# Side-chain substitutions in a minibinder against a bacterial PIN domain

Target, a bacterial PIN domain-containing protein: MKILLDTHMLLWALTDDPKLPQKAREIIEQDENDIYYSMISLWEIELKHLLHPLQMMVNAEVVRRYCEEAGLRQLPIHEKHIFTLHTLVRPDHVKPHKDPFDRLLICQAKCENMLFLTHDGLLVDYNEPCVCVV

Starting design, an 80-residue minibinder: RRRADSPGTRKDQLRIVGAAYAVVRDPSDASFAGIRRALDAAPQTPRARELSRGMDRLVRAYQSGAITVDQLRERVPALM

The two are predicted to dock like this:
């Protein structure tokens, strides 16, 4: 199964963080699953490193090396991912969601037929079959 | 790709990477012991032995004062 991690799930997996839900850990550690991280997550991580270096002590290039060491696959950005953004809608009555990184990650998973693994319950309101909240 | 050919499981590989990050975040006897345990528990491939030797050299150099904490934090990720 092809699995795309959101940025928090990726970082929790790479740092052995107890915040990683056990079900997510089991999915990520299943060798039969193809685990992907996005170039979009590398962009978000670089920004976090630049803004909060004591909290995020490694930069995006180091994270990429850790991903390669762990056998995770990189998902590049394609223009169809960007073009898909306008298809993402939320009902008027739900809490707003404005995170541009998460929105583009959902679009990548949608376009590439991947399961998008996230801990953010707000993302269910996109009503996209690819979104898997754990 | 090189890591796709690694003989270890993804669980082993993630344990090693997480332990290496812990050394960067908090260079201490606990984190040094943690990375040693993770490397010892993995299959002893040429890559695993290379990582073990390199990590031992860096930790010893730091503990003896031959390199600084900033140098350790830079060089540990470079091994990976």
């Amino acid at each position: 199964m092809k699995i795309l991690l959101d940025t928090h799930m990726l970082l929790w997996a790479l740092t052995d963080d107890p915040k990683l839900p056990q079900k997510a850990r089991e999915i990520i550690e299943q060798d039969e699953n193809d685990i992907y991280y996005s170039m979009i997550s590398l962009w978000e991580i670089e920004l976090k490193h630049l803004l909060h270096p004591l909290q995020m002590m490694v930069n995006a290039e180091v994270v990429r090396r850790y991903c390669e060491e762990a056998g995770l696959r990189q998902l590049p950005i394609h223009e169809k991912h960007i073009f898909t953004l306008h298809t993402l809608v939320r009902p008027d009555h739900v809490k707003p969601h404005k995170d541009p990184f998460d929105r583009l990650l959902i679009c990548q998973a949608k376009c590439e037929n991947m399961l998008f693994l996230t801990h953010d319950g707000l993302l269910v309101d996109y009503n996209e079959p690819c979104v898997c909240v754990v | 790709r090189r890591r796709a050919d690694s003989p270890g499981t993804r669980k082993d590989q993630l344990r090693i990477v997480g332990a290496a990050y812990a050394v960067v975040r908090d260079p201490s006897d606990a984190s040094f012991a943690g990375i040693r345990r993770a490397l010892d528990a993995a299959p002893q491939t040429p890559r695993a032995r290379e990582l073990s030797r390199g990590m031992d050299r860096l930790v010893r150099a730091y503990q003896s004062g031959a390199i600084t904490v900033d140098q350790l934090r830079e060089r540990v990720p470079a091994l990976m």

The site combines nonpolar and aromatic side chains, including target L14, I28, V62, Y66 and A70, with the acidic target residues E29, D31, E68 and E69. Helix 1 of the starting binder lies across this surface, from the loop around target D31 to the loop holding target M57 and V58. Binder helix 3 reaches target E69, while helix 4 and the C-terminus lie near target V62, R65 and Y66.

Each candidate makes one substitution in the template, meaning the best design so far, and is compared with it. All structures and outcomes described here are computed predictions, and none has been tested experimentally.

## Helix 1 and the N-terminal loop

The predicted effect of R10I is a decrease in binding. In the template, this helix 1 arginine hydrogen-bonds to the backbone of target I28, Q30 and N33 and rests against I28, D31 and I35, while its own backbone bonds to D31. Isoleucine exchanges all of this for a contact with target L72. The likely cost is the loss of a long side chain able to donate hydrogen bonds in several directions, and R10 stays.

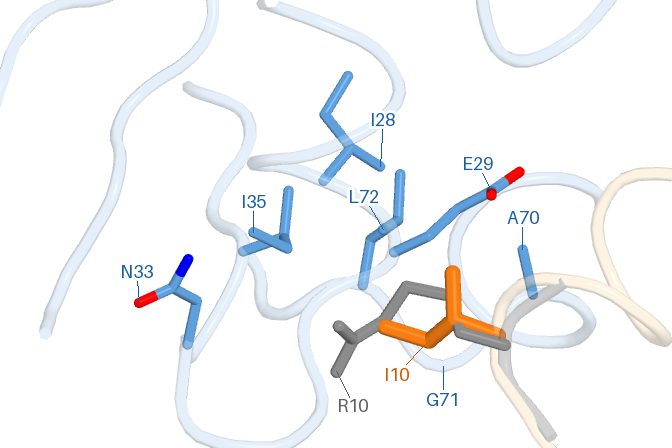
R10I near target I28, N33, I35 and L72, with the old side chain in gray, the new one in orange and target residues in blue. Throughout, dashed lines are the polar contacts of just the one model drawn; a bond that most other predictions lack is treated as absent in the text.

For Q13R, also in helix 1, the computed result is tighter binding to the target. Glutamine touches only target A70. Arginine keeps that contact, lies along target E69 and hydrogen-bonds to its backbone. It also brings a positive charge toward the acidic pair E68 and E69, so the gain could come from the charge, the added contacts or both. This candidate becomes the template.

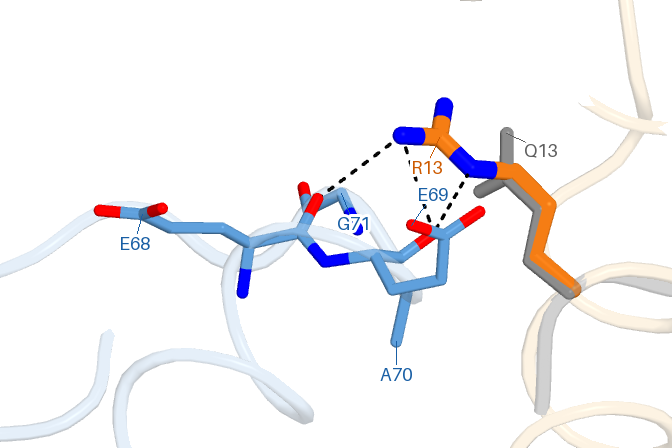
Q13R beside target E68, E69, A70 and G71.

Against the new template, A4R is predicted to leave binding about the same. Position 4 lies in the binder's N-terminal loop, where neither alanine nor arginine makes lasting contact with the target. An extra positive charge apparently offers little without a partner, and A4 is retained.

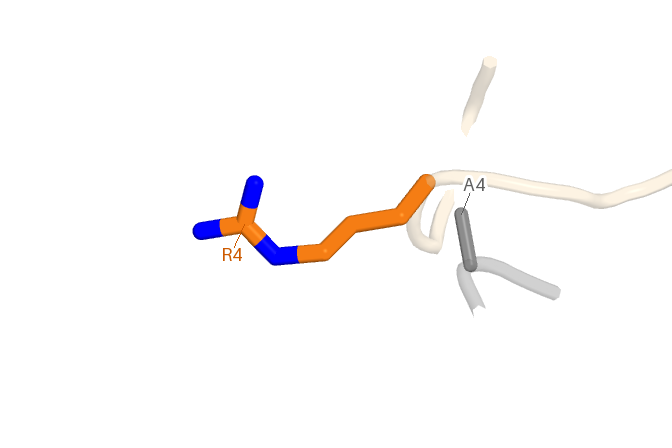
A4R, with no target residue near enough to be shown.

The modelled grip of the R25M variant neither tightens nor loosens appreciably. Binder R25, in helix 1, only grazes target M57, whereas methionine settles against it. Elsewhere, binder V17 gains contact with target A70 and binder M80 with target E69, while binder R13 stops leaning on E69. Pairing two methionines is chemically reasonable, but these shifts bring no net advantage and the substitution is not carried forward.

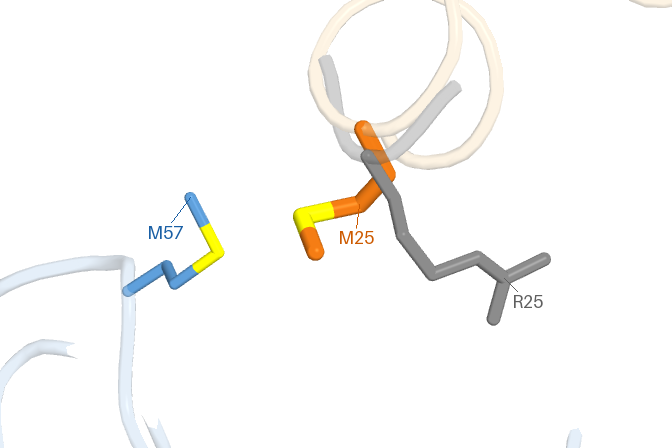
Binder substitution R25M next to target M57.

## Helix 4 and the middle of helix 1

For A78G, the predicted change in binding is essentially none. This helix 4 residue brushes target R65 with or without its methyl group, which suggests that the side chain contributes little to the interface. A new contact between binder M80 and target E69 makes no evident difference, and the template keeps alanine.

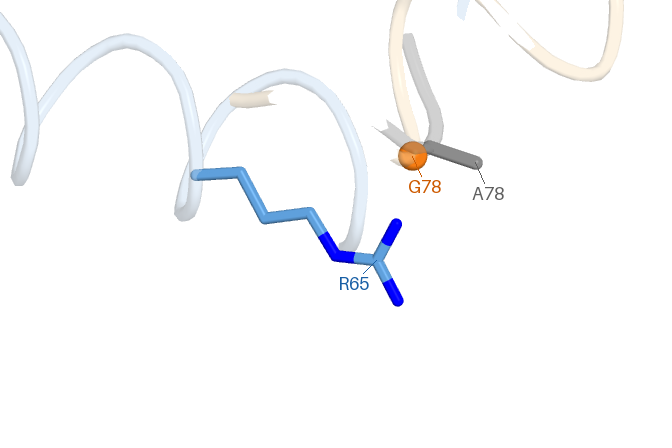
A78G near target R65.

Computation gives far weaker binding for L14Y. Binder L14, in helix 1, sits against the nonpolar side chains of target L14 and A70. With tyrosine in its place, the binder cannot be positioned reliably, so there are no new contacts to interpret. One plausible reading is that a space suited to leucine cannot accept a larger, rigid ring with a polar tip. Leucine stays.

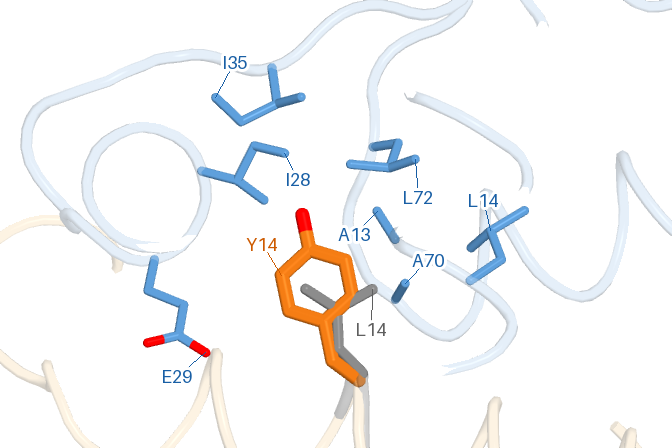
Binder substitution L14Y among target A13, L14, I28, I35, A70 and L72.

Relative to the template, R13K is expected to give an about equally good binder. Lysine still touches target A70 but gives up both the hydrogen bond and the packing with target E69. Meanwhile, binder R15 forms a salt bridge with target E29 and approaches the like-charged target R25, and binder R10 no longer rests against target D31. The tolerance of lysine suggests that positive charge at position 13 matters more than the particular hydrogen bond, although the other shifts may compensate. R13 remains in the template.

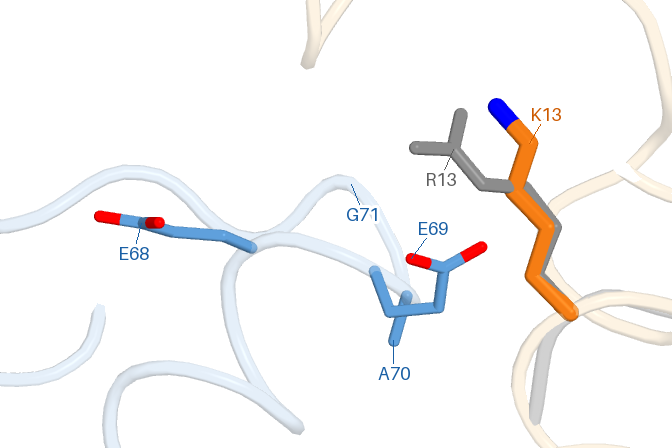
R13K beside target E68, E69, A70 and G71.

With P77N, the binder's predicted hold on the target tightens. Proline at this helix 4 position lies against target V62. Asparagine preserves that contact and adds a hydrogen bond to target Y66, while binder V17 gains contact with target A70. An amide suits the hydroxyl of a tyrosine in a way that the proline ring cannot, making the new bond a likely source of the gain. The template now carries Q13R and P77N.

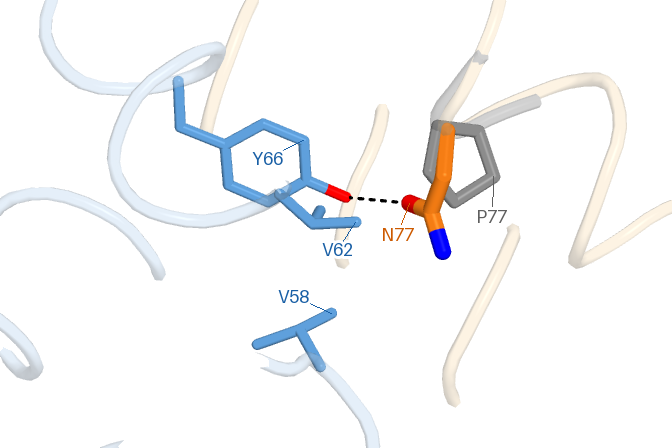
P77N with target V58, V62 and Y66.

The modelled effect of R13Y is a drop in binding. In the current template, R13 hydrogen-bonds to the backbone of target E68 and E69 and lies against E69 and A70. Tyrosine keeps only the packing with E69. Binder S6 also loses its hydrogen bond to E69, and binder R10 loses its packing with target I28 and its backbone bond to target D31.

New backbone hydrogen bonds, from binder G8 to target D31 and from binder N77 to target R65, do not make up the difference. Since glutamine and tyrosine both fare worse than arginine while lysine matches it, a preference for a flexible, positively charged side chain best fits this position. The template is unchanged.

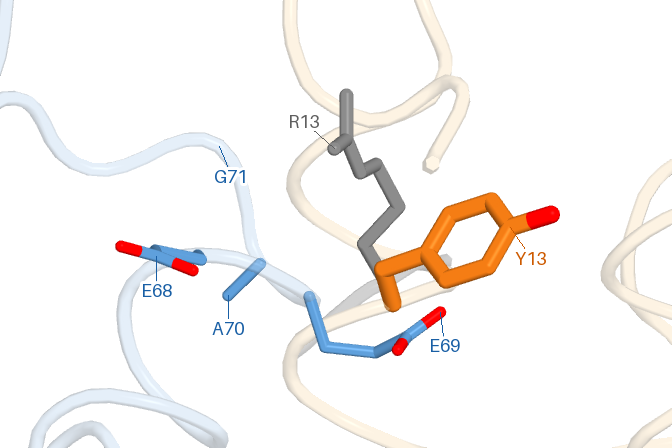
R13Y beside target E68, E69, A70 and G71.

## Helix 4 and the surfaces at target M57 and E29

For V69I, computed binding is essentially unaltered. Binder position 69 belongs to helix 4 and has no persistent contact with the target as either valine or isoleucine. The contact between binder R3 and target E68 disappears without evident penalty. Valine is kept.

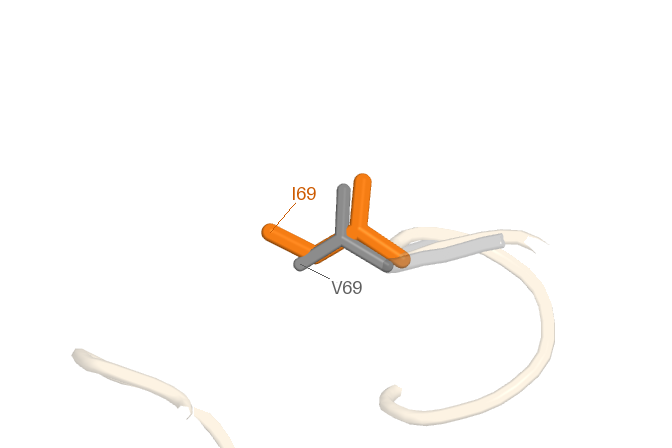
V69I, with no target residue close enough to appear.

R25V is predicted to leave the binder on a par with the template. Valine makes fuller contact with target M57 than the glancing one of arginine, while binder R13 again loses its packing with target E69. As with methionine, a nonpolar side chain here yields no net gain, either because the contact is worth little or because the loss at R13 offsets it. Binder R25 stays.

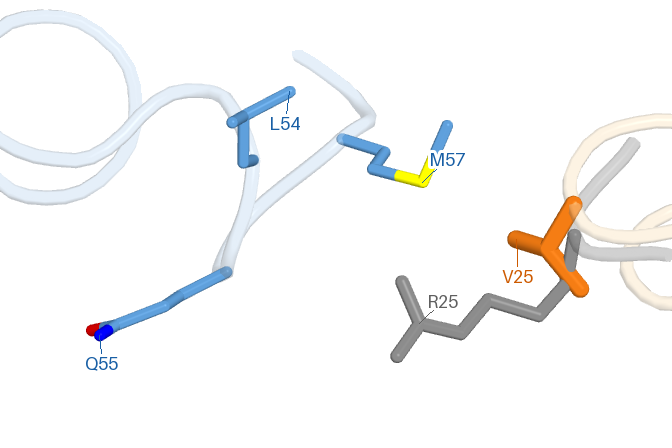
Binder substitution R25V near target L54, Q55 and M57.

The expected grip of the K11R variant is about as firm as the template's. Both lysine and arginine at this helix 1 position lie against target E29, so charge and contact are conserved. The candidate loses the contacts of binder R3 with target E68 and binder S6 with target E69, along with the packing of binder R10 against target D31, at no clear cost. Lysine is retained.

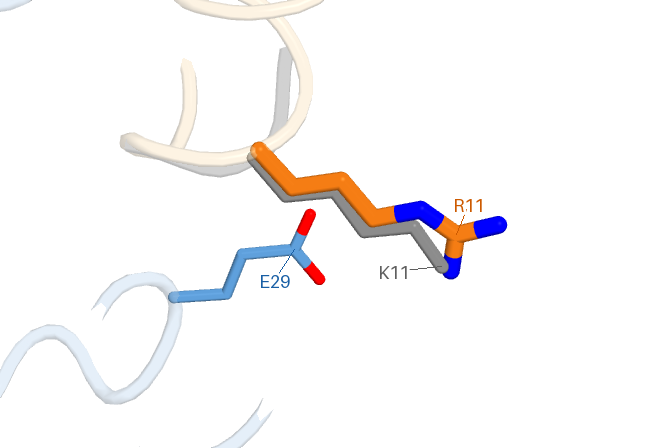
K11R next to target E29.

Little or no change in binding is predicted for R15Q. Binder R15, in helix 1, forms a salt bridge with target E29 but also sits near the positive charge of target R25. Glutamine has no stable contact with the target. Removing an attraction and a repulsion together may leave the balance where it was, which shows why a salt bridge should be judged along with its neighbours. The template keeps R15.

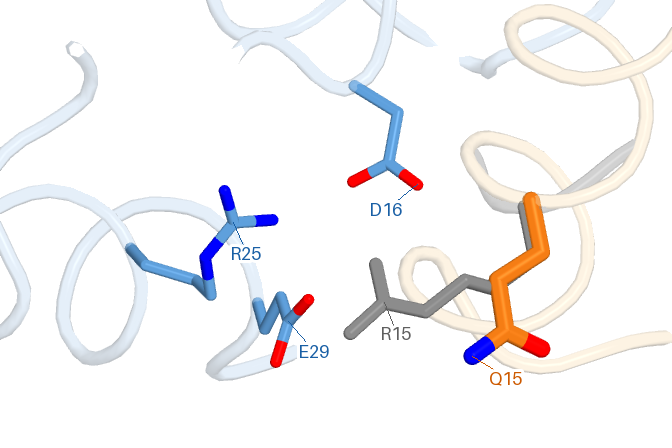
R15Q with target D16, R25 and E29.

## The target helix bearing Y66, and the binder's loops

A78G, now made in the template that contains N77, is computed to bind much as that template does. Alanine and glycine again only skim target R65. Binder N77 gains a backbone hydrogen bond to R65, but this brings no discernible benefit, and the substitution is not adopted.

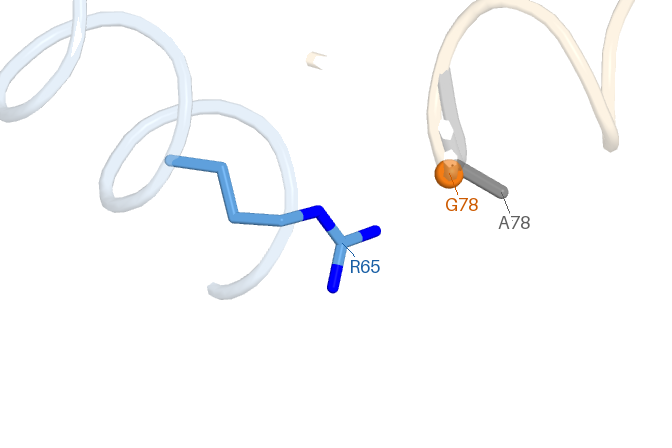
A78G alongside target R65.

Against the template, N77V is predicted to make a poorer binder. Valine maintains contact with target V62 and forms a backbone hydrogen bond to target R65, but its side chain cannot hydrogen-bond to target Y66. Binder R3 also parts from target E68, and target E69 loses its hydrogen bond with binder S6 and its packing with binder R13. Proline and valine both reach V62 and both fall short of asparagine, which supports a role for the Y66 bond, though the other losses may contribute. N77 stays.

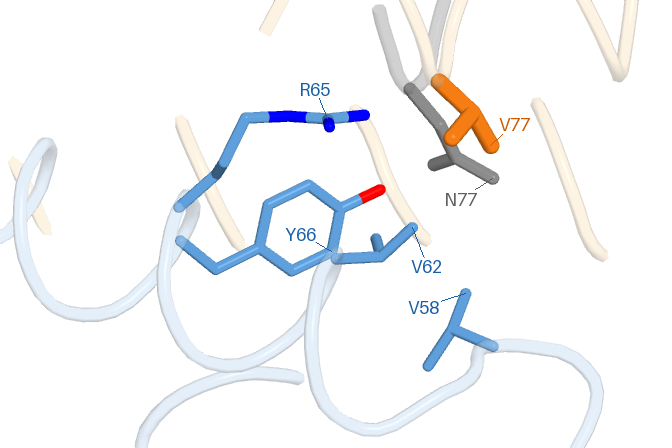
N77V with target V58, V62, R65 and Y66.

The modelled hold of the M80F variant is neither clearly firmer nor looser. The binder's C-terminal methionine rests against target Y66, and phenylalanine reaches both Y66 and E69. Binder R13 shifts a hydrogen bond from the backbone of target E68 to that of A70, while binder V17 loses contact with A70. Either large nonpolar side chain seems able to cover the tyrosine, and methionine is retained.

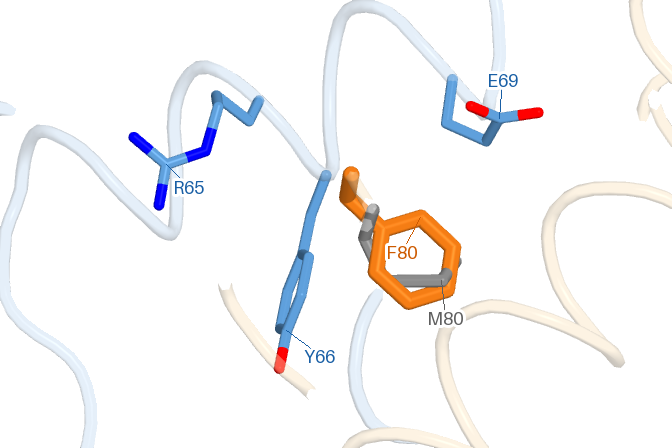
M80F beside target R65, Y66 and E69.

For R47L, the prediction is a decrease in binding. R47 extends from binder helix 3 to form a salt bridge with target E69, whereas leucine makes no sustained contact. Binder R3 and V17 lose their contacts with target E68 and A70, respectively, and binder N77 gains a backbone bond to target R65. Those secondary shifts also occur in candidates with unchanged predicted binding, so the missing salt bridge is the most likely cause. Arginine is kept.

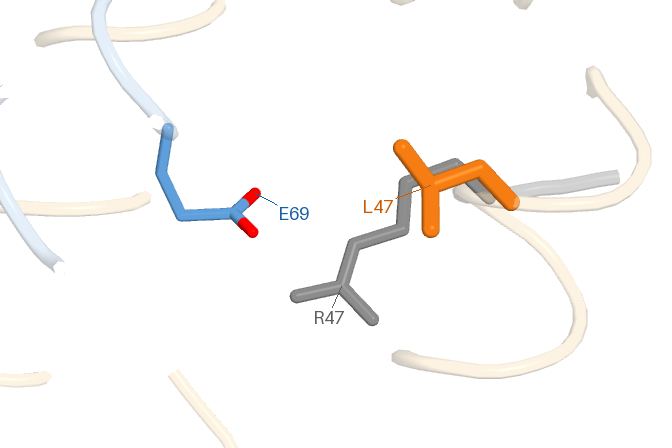
R47L near target E69.

Computed binding for S28T is about the same as for the template. Neither serine nor threonine in this binder loop engages the target in a lasting way, so the added methyl group presumably has nothing to act on. Serine stays.

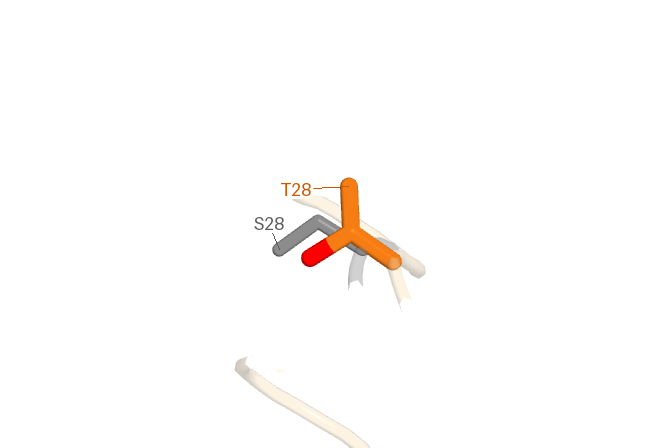
S28T, with no target residue within range to be drawn.

## The whole interface

The best design overall carries Q13R and P77N. It is predicted to bind far better than the starting design, and its interface is modelled with confidence.

Final design: RRRADSPGTRKDRLRIVGAAYAVVRDPSDASFAGIRRALDAAPQTPRARELSRGMDRLVRAYQSGAITVDQLRERVNALM

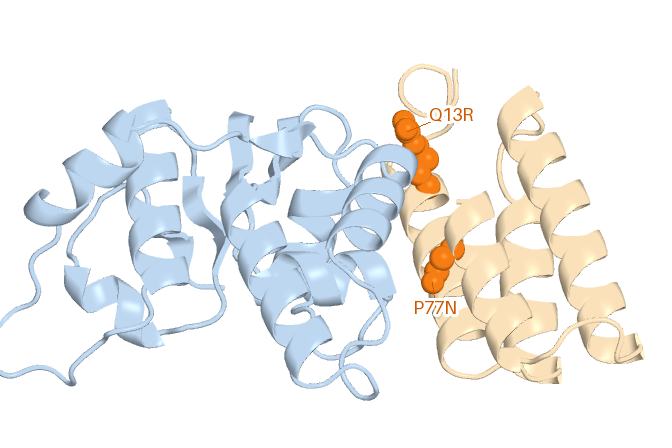
The final complex, with the target in pale blue, the binder in pale orange and the side chains that differ from the start, R13 and N77, as orange spheres.

## What the target asks of a binder

The predictions favor an interface carried mainly by binder helix 1. Arginine suits position 10, where it bonds to the target backbone at I28, Q30 and N33, and leucine suits position 14, beside target A70. Binder V17 and Y21 cover the surface around target L14 and Y66, and binder G18 makes a backbone hydrogen bond to target L14, although no candidate probes these positions.

Around target E68 and E69, the models favor positive charge: arginine or lysine at binder position 13, and arginine at 47. At position 77 they favor asparagine, which can touch target V62 while hydrogen-bonding to Y66. Position 80 accepts either methionine or phenylalanine against the same tyrosine.

The changes to avoid, on these predictions, are aliphatic replacements for the polar contacts at binder positions 10, 47 and 77, an uncharged residue at 13 and, above all, the bulk of tyrosine at 14. Little is expected from added nonpolar contact with target M57, from the exchanges tried at binder positions 11, 15 and 78, or from substitutions at positions 4, 28 and 69, which do not engage the target.